How does a protein grip a surface made mostly of loops? The site on this bacterial Ig domain-containing protein from Pseudomonas mixes leucines, valines and prolines with exposed backbone and a few polar side chains. A binder has to cover the greasy parts without crowding them or leaving polar groups stranded away from water.

Target sequence: MTKENEPTQALPPQIQAPAANTTVPSPVTISGLVPLEGATVTVEDSTGKLGVAVAIGHNWSLTVVMTPGAHHISAYVSFPVVSGSTERKFVVK

Starting nanobody (VHH): QVQLQESGGGLVQPGGSLRLSCAASGDFASFKLMGWYRQAPGHQRELVAVKYNDGRAGYTESVKGRFTISRDNARKMVYLQMNSLKPEDTAVYYCNAYNYDFWSGDIDSDSYWGQGTQVTVSS

The two are predicted to dock like this:
Amino acid sequence: MTKENEPTQALPPQIQAPAANTTVPSPVTISGLVPLEGATVTVEDSTGKLGVAVAIGHNWSLTVVMTPGAHHISAYVSFPVVSGSTERKFVVK
Amino acid sequence: QVQLQESGGGLVQPGGSLRLSCAASGDFASFKLMGWYRQAPGHQRELVAVKYNDGRAGYTESVKGRFTISRDNARKMVYLQMNSLKPEDTAVYYCNAYNYDFWSGDIDSDSYWGQGTQVTVSS
Repeated sequence: MTKENEPTQALPPQIQAPAANTTVPSPVTISGLVPLEGATVTVEDSTGKLGVAVAIGHNWSLTVVMTPGAHHISAYVSFPVVSGSTERKFVVK
Repeated sequence: QVQLQESGGGLVQPGGSLRLSCAASGDFASFKLMGWYRQAPGHQRELVAVKYNDGRAGYTESVKGRFTISRDNARKMVYLQMNSLKPEDTAVYYCNAYNYDFWSGDIDSDSYWGQGTQVTVSS
């Protein structure tokens, strides 16, 4: 009954594609779900921002040209309130 | 099941103010996340403001500094104070409530919507 100190009110987006640790071609479609319809998702990696997607309903999608090799991205809701991030690793061929 | 009812819309002059109210009812308190969307003719519905139950609020850029969302958890109410209204704020405004259990198990979300209240900003 004592959930008042639970810090998880701004839920991060889910990443559905690419599937973790798979190999995909470029351009890469990075996509998933947000808890709140119409939220904005920002996707980044170690080089900085890869792009921004405004969800249609709960679904967000970003297509980005990426170099071959291993990639580690993070996604977070940047609007309406900054969320925690979800991370994904995959390989681009 | 949550039921939502909006009120407080109307016709107002540019620069005027309105306060929208949304009452939630039912056995679930969808007070964990509540917000306001708007839809103008010929446009997709857009997110305007949201209030999380931890006190955080977010606003779309075009309303920042003019609109304030607030929440009364005891009464299961959310409000949108709209100041300095502009013609481009003309829309049907919808209240929305959301359950944080959205990610638990599968993608079953209880996103519930009111019927909408018209706001018209015109001289």

The complexes described here are models, and every binding outcome is a prediction drawn from them, not a measurement. Residues are numbered sequentially along each chain, without an antibody numbering scheme.

At the start, the nanobody's framework residues Tyr37 and Arg45 hold target Glu37 through a backbone hydrogen bond and a salt bridge, respectively. Framework Leu47 and the binder's CDR2 loop cover the stretch from target Phe79 to Val82, while CDR3 lies against target Leu11 and Pro35. All replacements are in the binder.

## Mutant 1

Q: What happens when p.Tyr52Phe and p.Gly58Ile in CDR2 are combined with p.Asn96Leu in CDR3?

A: Computed binding goes down, and the starting design stays. Tyr52 originally rests on target Gln9, Ala10 and Val81, while Gly58 grazes target Pro80 and Val81, and Asn96 grazes target Leu36. The mutant cannot be placed reliably on the target, so its contacts offer no explanation and no single replacement can be blamed.

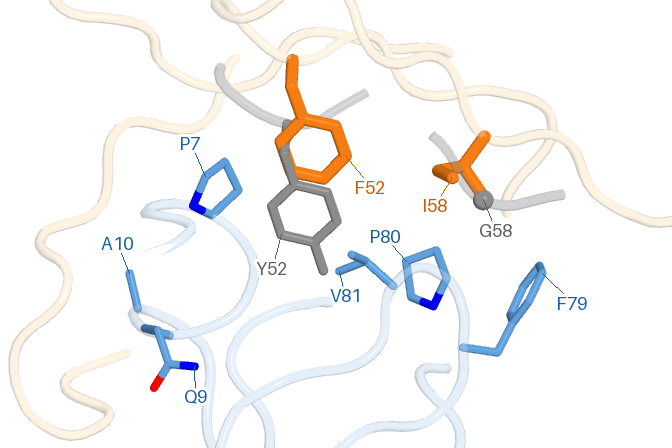
Close-up of p.Tyr52Phe and p.Gly58Ile with target Gln9, Ala10, Pro80 and Val81, showing old side chains in gray, new ones in orange and target residues in blue. Only one of the repeated predictions is pictured each time, with dashes for its possible hydrogen bonds; only those that persist from model to model count as bonds in the text.

## Mutant 2

Q: How does the starting design respond to p.Ser109Phe in CDR3?

A: Predicted affinity is about the same, so the replacement is not kept. Ser109 has no lasting contact, whereas the phenylalanine reaches target Leu33, Pro35 and His58, and binder Tyr100 settles against target Leu11. Added contact alone does not ensure a predicted gain.

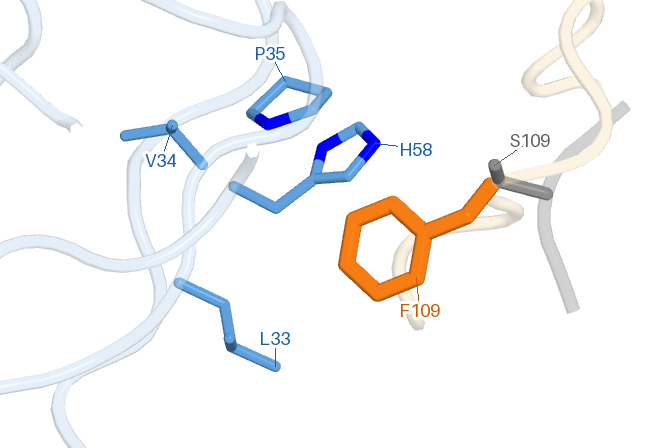
Close-up of p.Ser109Phe with target Leu33, Val34, Pro35 and His58.

## Mutant 3

Q: What if p.Ser109Phe comes with p.Lys32Phe and p.Leu33Ile in CDR1?

A: This mutant outperforms the starting design in silico and becomes the best design so far, carrying all three replacements forward. Phe109 lies on target Pro35, and binder Tyr100 again meets target Leu11. Binder position 32 has no stable contact before or after, and binder Ile33 only brushes target Gln9 and Leu36, where leucine leaned on Leu36. Since Phe109 alone is neutral, the CDR1 changes probably contribute, though the contacts do not show how.

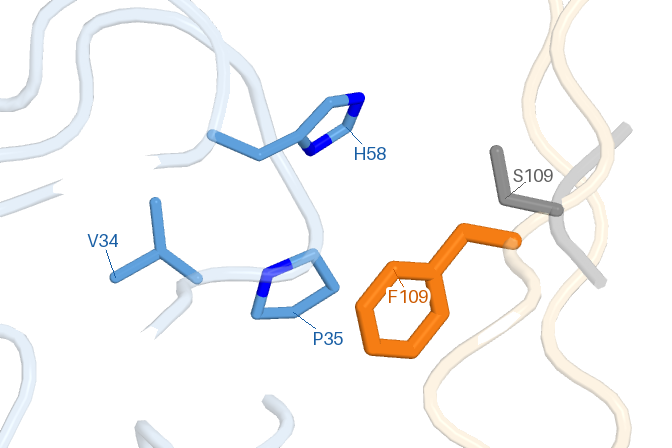
Close-up of p.Ser109Phe with target Val34, Pro35 and His58.

## Mutant 4

Q: What does p.Asn53Asp do in CDR2?

A: It brings a predicted loss and is dropped. Asn53 sits against target Gln9, but the aspartate keeps no steady contact. The two side chains are nearly the same shape, so the likely cause is the new negative charge or the loss of the amide's hydrogen-bond donor.

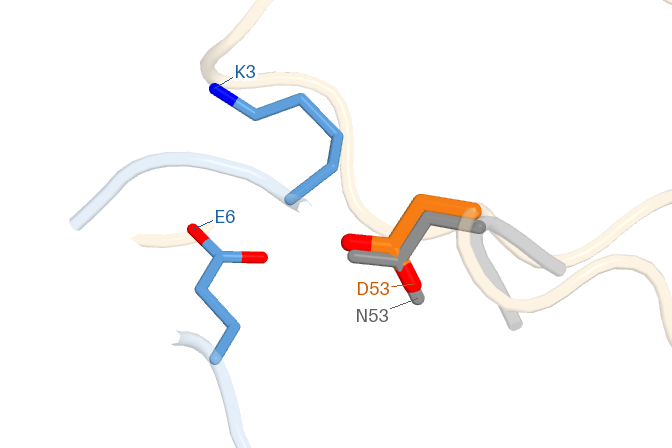
Close-up of p.Asn53Asp with target Lys3 and Glu6, the old binder laid onto the new pose.

## Mutant 5

Q: How does p.Tyr52Arg fare in CDR2?

A: Predicted affinity decreases, and Tyr52 stays. The arginine still touches target Gln9 and Val81 and adds a hydrogen bond to the backbone of target Thr8, but it gives up Ala10. The binder shifts, bringing its Phe32 onto target Ala10 and taking its Ile107 off target Leu33. The new hydrogen bond may not repay the cost of putting a charge beside nonpolar residues.

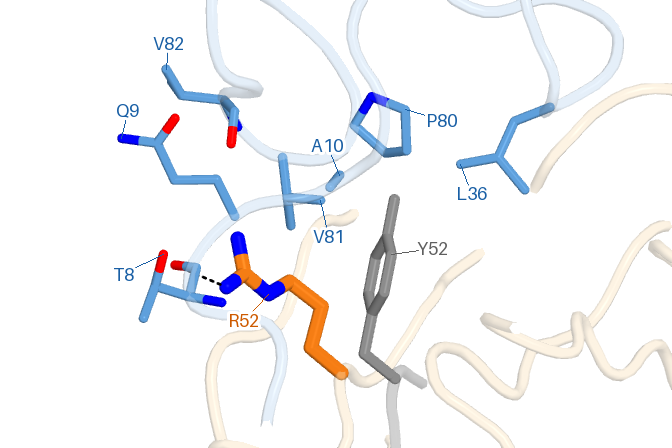
Close-up of p.Tyr52Arg with target Thr8, Gln9, Ala10 and Val81.

## Mutant 6

Q: And p.Tyr52Met at the same position?

A: Computed binding holds level, and the best design so far is unchanged. Methionine keeps tyrosine's contacts with target Ala10 and Val81 but not Gln9. Elsewhere, binder Phe109 gains target Val34 and binder Ile107 loses target Leu33. Apparently an uncharged chain covering Ala10 and Val81 can stand in for the ring.

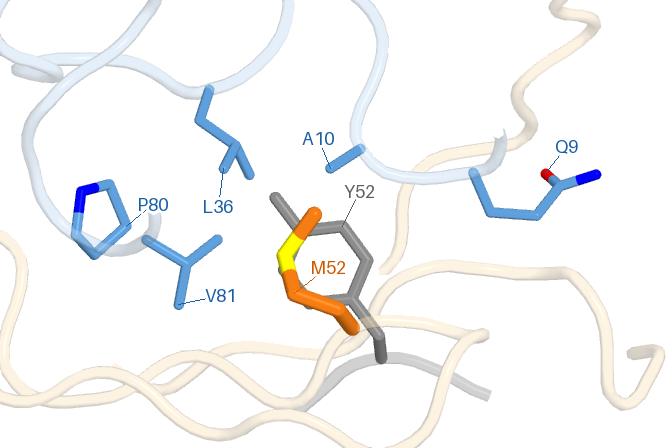
Close-up of p.Tyr52Met with target Gln9, Ala10 and Val81.

## Mutant 7

Q: What follows from p.Tyr98Val in CDR3?

A: A large predicted gain follows, making this the best design so far. Tyr98 presses on target Pro35 and Leu36, which the smaller valine only skims. The binder settles into a new position, with its Val50 reaching target Leu36 and its Phe109 reaching target Val34, while its Thr60 leaves target Phe79 and its Ile107 leaves target Leu33. A plausible reading is that the bulky tyrosine keeps the surrounding surfaces from fitting well.

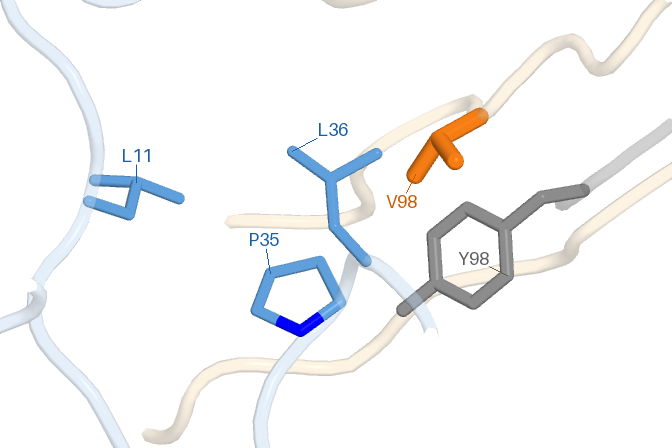
Close-up of p.Tyr98Val with target Leu11, Pro35 and Leu36.

## Mutant 8

Q: What is the joint effect of p.Tyr100Trp, p.Phe102Leu and p.Trp103Tyr in CDR3?

A: The mutant runs even with the best design so far in silico and is set aside. Trp100 keeps tyrosine's contact with target Leu11 but loses Pro35, and binder Arg56 picks up target Gln9. Positions 102 and 103, which touched the target in the starting design, now have no steady contact with either the old or the new side chains. That may explain their tolerance.

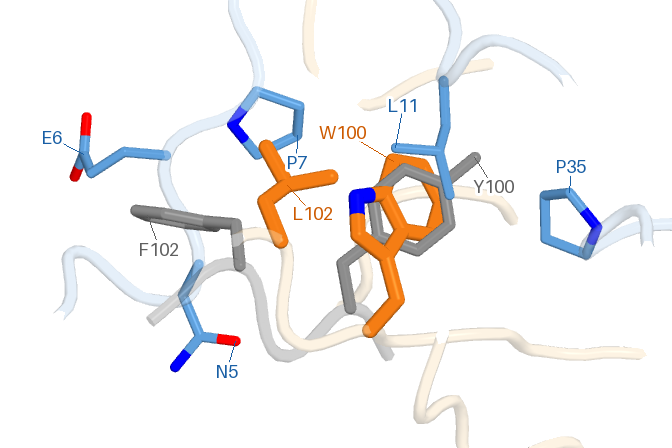
Close-up of p.Tyr100Trp and p.Phe102Leu with target Pro7, Leu11 and Pro35.

## Mutant 9

Q: What about p.Ala57Pro and p.Gly58Asn in CDR2, together with p.Tyr100Arg in CDR3?

A: Computed binding goes down sharply, and none is kept. Pro57 loses alanine's faint touch on target Val81, while Asn58 turns glycine's light contact into a hydrogen bond to the backbone of target Pro80. Arg100 retains target Leu11 but not Pro35, which binder Val98 now contacts. Binder Tyr52 also loses target Ala10, and binder Arg56 loses target Val81. A distorted CDR2 or a charge beside Leu11 could be responsible, but the effects cannot be separated.

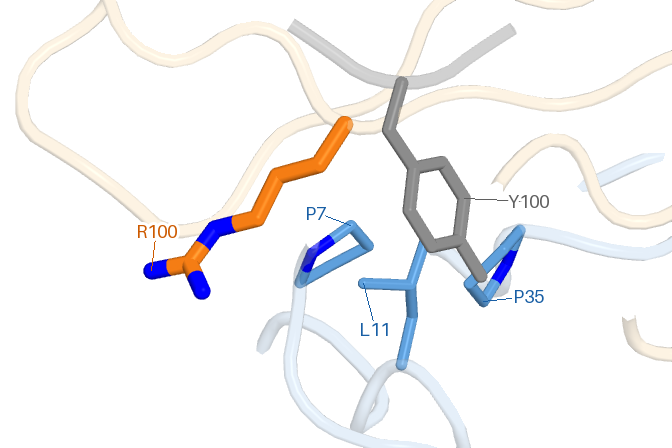
Close-up of p.Tyr100Arg with target Pro7, Leu11 and Pro35.

## Mutant 10

Q: What does p.Ile107Val change in CDR3?

A: Predicted affinity hardly moves, so isoleucine remains. Ile107 now rests on target Leu11, whereas the shorter valine gives up that contact and forms a backbone hydrogen bond with target Gln14. The two interactions may roughly offset each other.

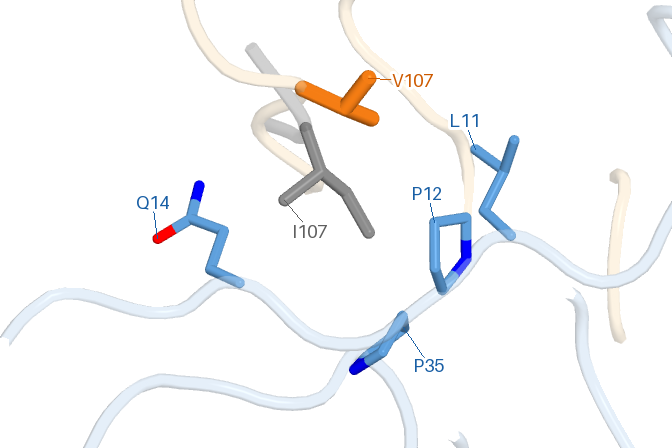
Close-up of p.Ile107Val with target Leu11, Pro12 and Gln14.

## Mutant 11

Q: What happens next door, with p.Asp106Thr?

A: There is neither a predicted gain nor a loss, and Asp106 stays. Neither side chain holds a contact with the target, which fits the indifference to removing a charge here.

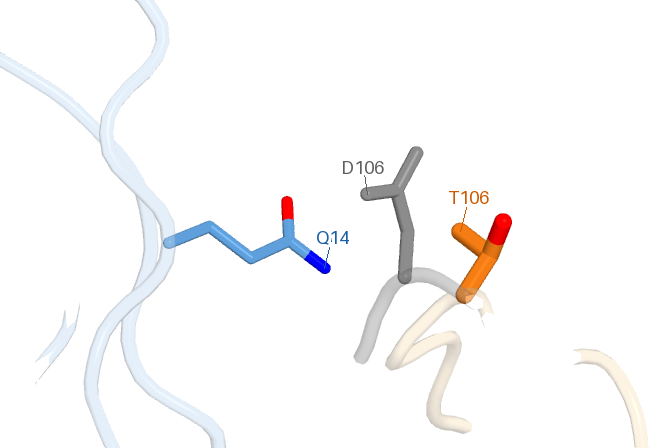
Close-up of p.Asp106Thr with target Gln14.

## Mutant 12

Q: How does p.Tyr52Trp in CDR2 compare?

A: It scores below the best design so far in the model and is discarded. Tryptophan keeps target Ala10 and Val81 and extends to target Leu36 and Pro80. However, although binder Phe32 gains target Leu11, binder Leu47 comes off target Phe79 and binder Tyr100 comes off target Pro35. The larger ring seems to win its contacts at the expense of others.

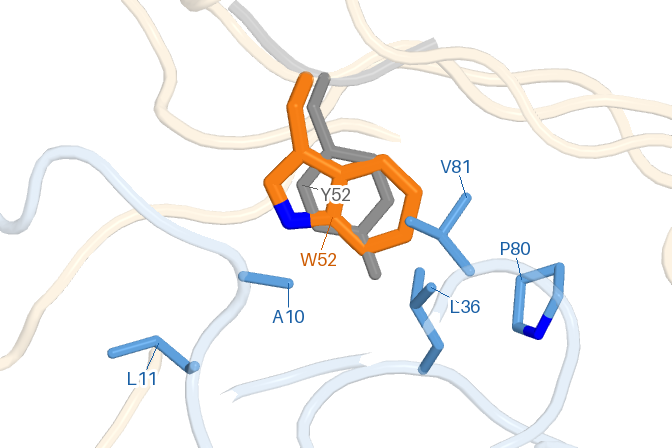
Close-up of p.Tyr52Trp with target Ala10, Leu36, Pro80 and Val81.

## Mutant 13

Q: What does p.Ser111His do near the end of CDR3?

A: Predicted affinity decreases, so the serine is retained. Ser111 scarcely reaches target His58, while the new histidine both lies against it and hydrogen-bonds to it. These contacts do not explain the loss, although the space may simply suit a small side chain.

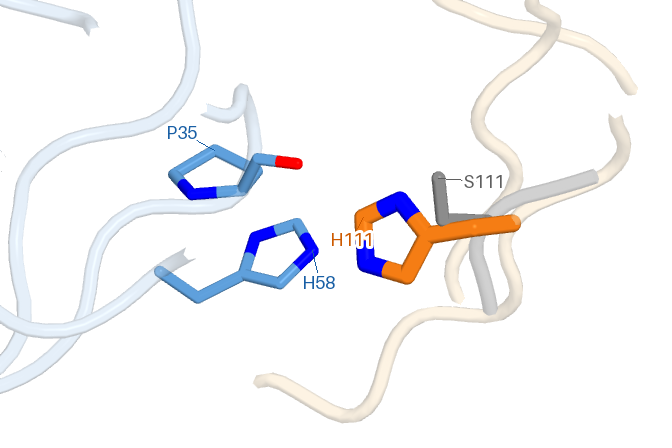
Close-up of p.Ser111His with target Pro35 and His58.

## Mutant 14

Q: How do p.Ser30Ala and p.Ile33Leu in CDR1 work with p.Ile107Ser in CDR3?

A: The mutant underperforms badly in silico and is not carried forward. Binder position 30 stays out of contact, and binder position 33 rests on target Leu36 as either isoleucine or leucine. Ser107 loses the contact with target Leu11 and, unlike the valine tried earlier, gains nothing in return. That is a possible cause, but the CDR1 replacements could matter too.

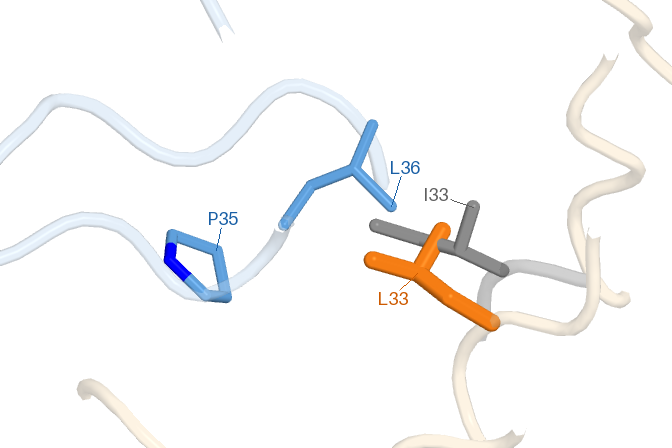
Close-up of p.Ile33Leu with target Pro35 and Leu36.

## Mutant 15

Q: What is the outcome of p.Ser111Arg in CDR3?

A: The predicted loss is large, and Ser111 again stays. Arginine lacks even serine's slight contact with target His58. Binder Phe32 gains target Leu11, but binder Tyr100 loses target Pro35 and framework Trp113 loses target Glu37. As with histidine, extra bulk may be the problem, here apparently unsettling contacts on either side.

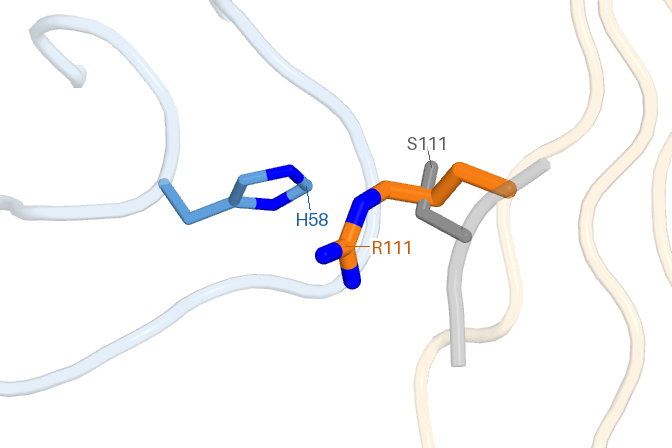
Close-up of p.Ser111Arg with target His58.

## Mutant 16

Q: What comes of p.Arg56Lys in CDR2?

A: Computed binding is essentially unchanged, and arginine is kept. Both side chains lie against target Val81. Each is long, flexible and positively charged, so arginine's particular head group appears dispensable.

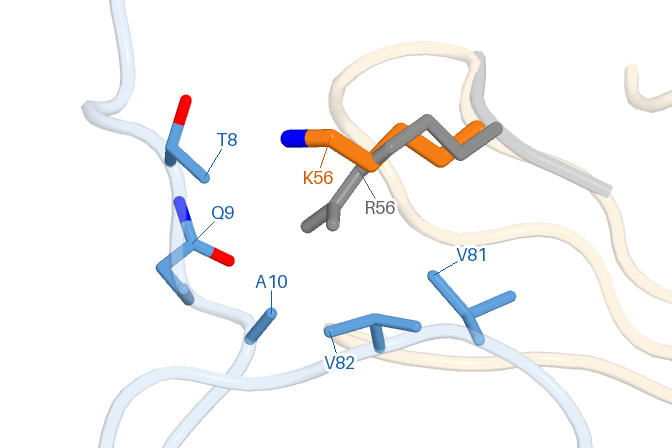
Close-up of p.Arg56Lys with target Gln9, Val81 and Val82.

## Mutant 17

Q: What if p.Tyr52Phe in CDR2 joins p.Tyr100Met and p.Phe109Ile in CDR3?

A: The modelled mutant scores below the best design so far, which stands. Phe52 keeps target Val81 but trades Ala10 for Gln9, and binder Arg56 slips off Val81. Met100 preserves the contacts with target Leu11 and Pro35. Ile109 touches only target Pro35, where phenylalanine also spans Val34 and His58. Thinner coverage may explain the result, though no replacement is isolated.

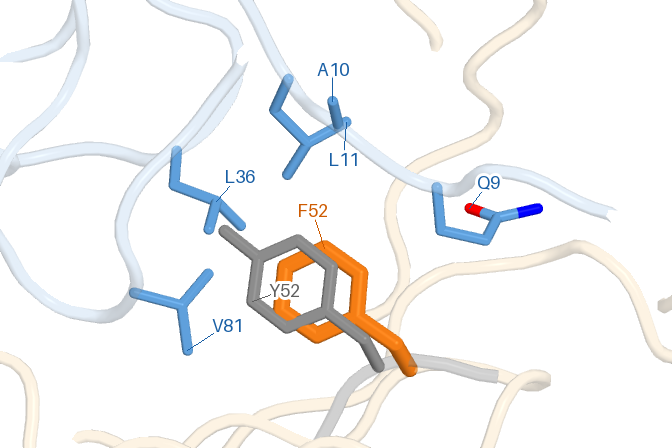
Close-up of p.Tyr52Phe with target Gln9, Ala10 and Val81.

## Mutant 18

Q: How does p.Arg56Trp play out in CDR2?

A: Predicted affinity decreases steeply, and the replacement is dropped. Where arginine lies on target Val81, tryptophan contacts target Pro7 instead. Given that lysine is tolerated, this position probably needs a flexible chain that reaches Val81, a positive charge, or both.

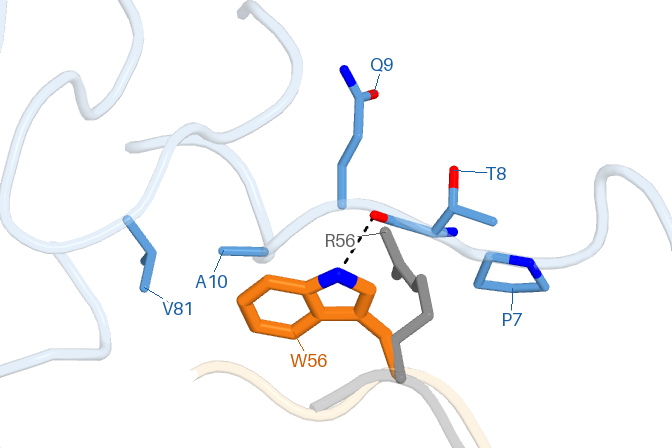
Close-up of p.Arg56Trp with target Pro7, Gln9 and Val81, the old binder laid onto the new pose.

## Mutant 19

Q: What results from p.Ile33Leu in CDR1 with p.Phe102Ile and p.Ser111Gln in CDR3?

A: Computed binding goes down a long way, and none is adopted. Binder Leu33 keeps target Leu36, and Ile102 brushes target Lys3 where phenylalanine had no contact. Gln111 goes beyond serine's light touch to hydrogen-bond with target Glu37 and His58, and binder Thr60 regains target Phe79. The contacts do not account for the loss. Enlarging position 111 and restoring binder Leu33 both recur in mutants with predicted losses, so either could contribute.

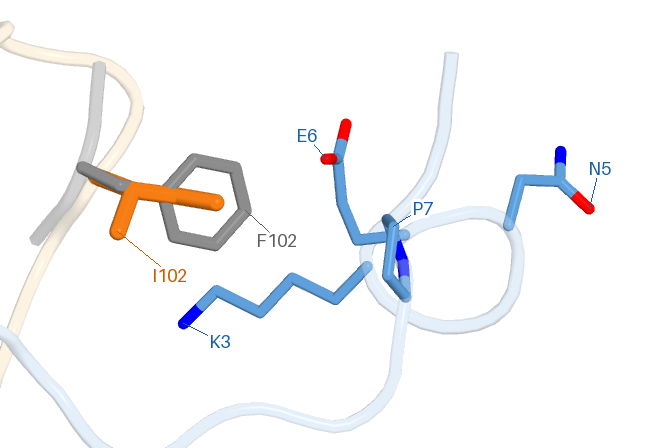
Close-up of p.Phe102Ile with target Lys3, Asn5, Glu6 and Pro7.

## What the predictions favor

The best design overall is mutant 7, carrying p.Lys32Phe, p.Leu33Ile, p.Tyr98Val and p.Ser109Phe. It far outperforms the starting nanobody in silico, although its modelled interface is only moderately certain.

Final sequence: QVQLQESGGGLVQPGGSLRLSCAASGDFASFFIMGWYRQAPGHQRELVAVKYNDGRAGYTESVKGRFTISRDNARKMVYLQMNSLKPEDTAVYYCNAVNYDFWSGDIDFDSYWGQGTQVTVSS

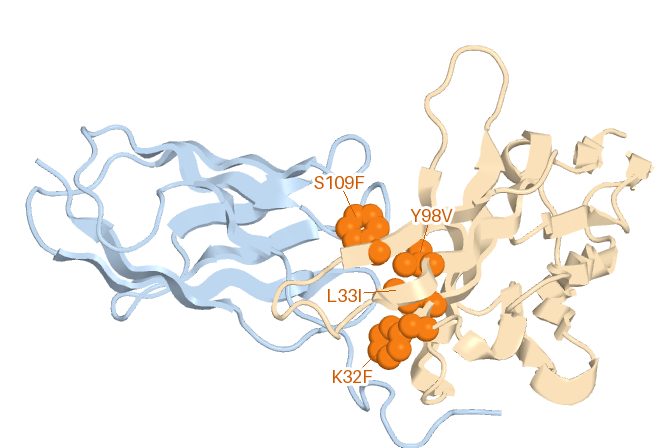
The whole final complex, with the target in pale blue, the binder in pale orange and side chains that differ from the start as orange spheres.

The predictions favor nonpolar coverage of the target's loops. Binder Ile33 and Val50 meet target Leu36, binder Tyr100 and Ile107 cover target Leu11, and binder Phe109 spans target Val34, Pro35 and His58. Binder Leu47 rests on target Phe79 and Pro80, and binder Phe32 on target Gln9. Framework Tyr37, Arg45 and Trp113 surround target Glu37, though replacements there are untested.

Size appears to matter as much as greasiness. The clearest predicted gain from a single replacement comes from a small valine at binder position 98, beside target Pro35 and Leu36. Binder position 52 suits a moderately sized, uncharged side chain on target Ala10 and Val81, such as tyrosine or methionine. Position 56 suits arginine or lysine, position 53 prefers asparagine to aspartate, and position 111 does best as serine.

The models argue against tryptophan at binder positions 52 and 56, arginine at 52, and bulky side chains at 98 and 111. They also give little reason to chase an extra hydrogen bond or contact when it disturbs the fit of the surrounding loops.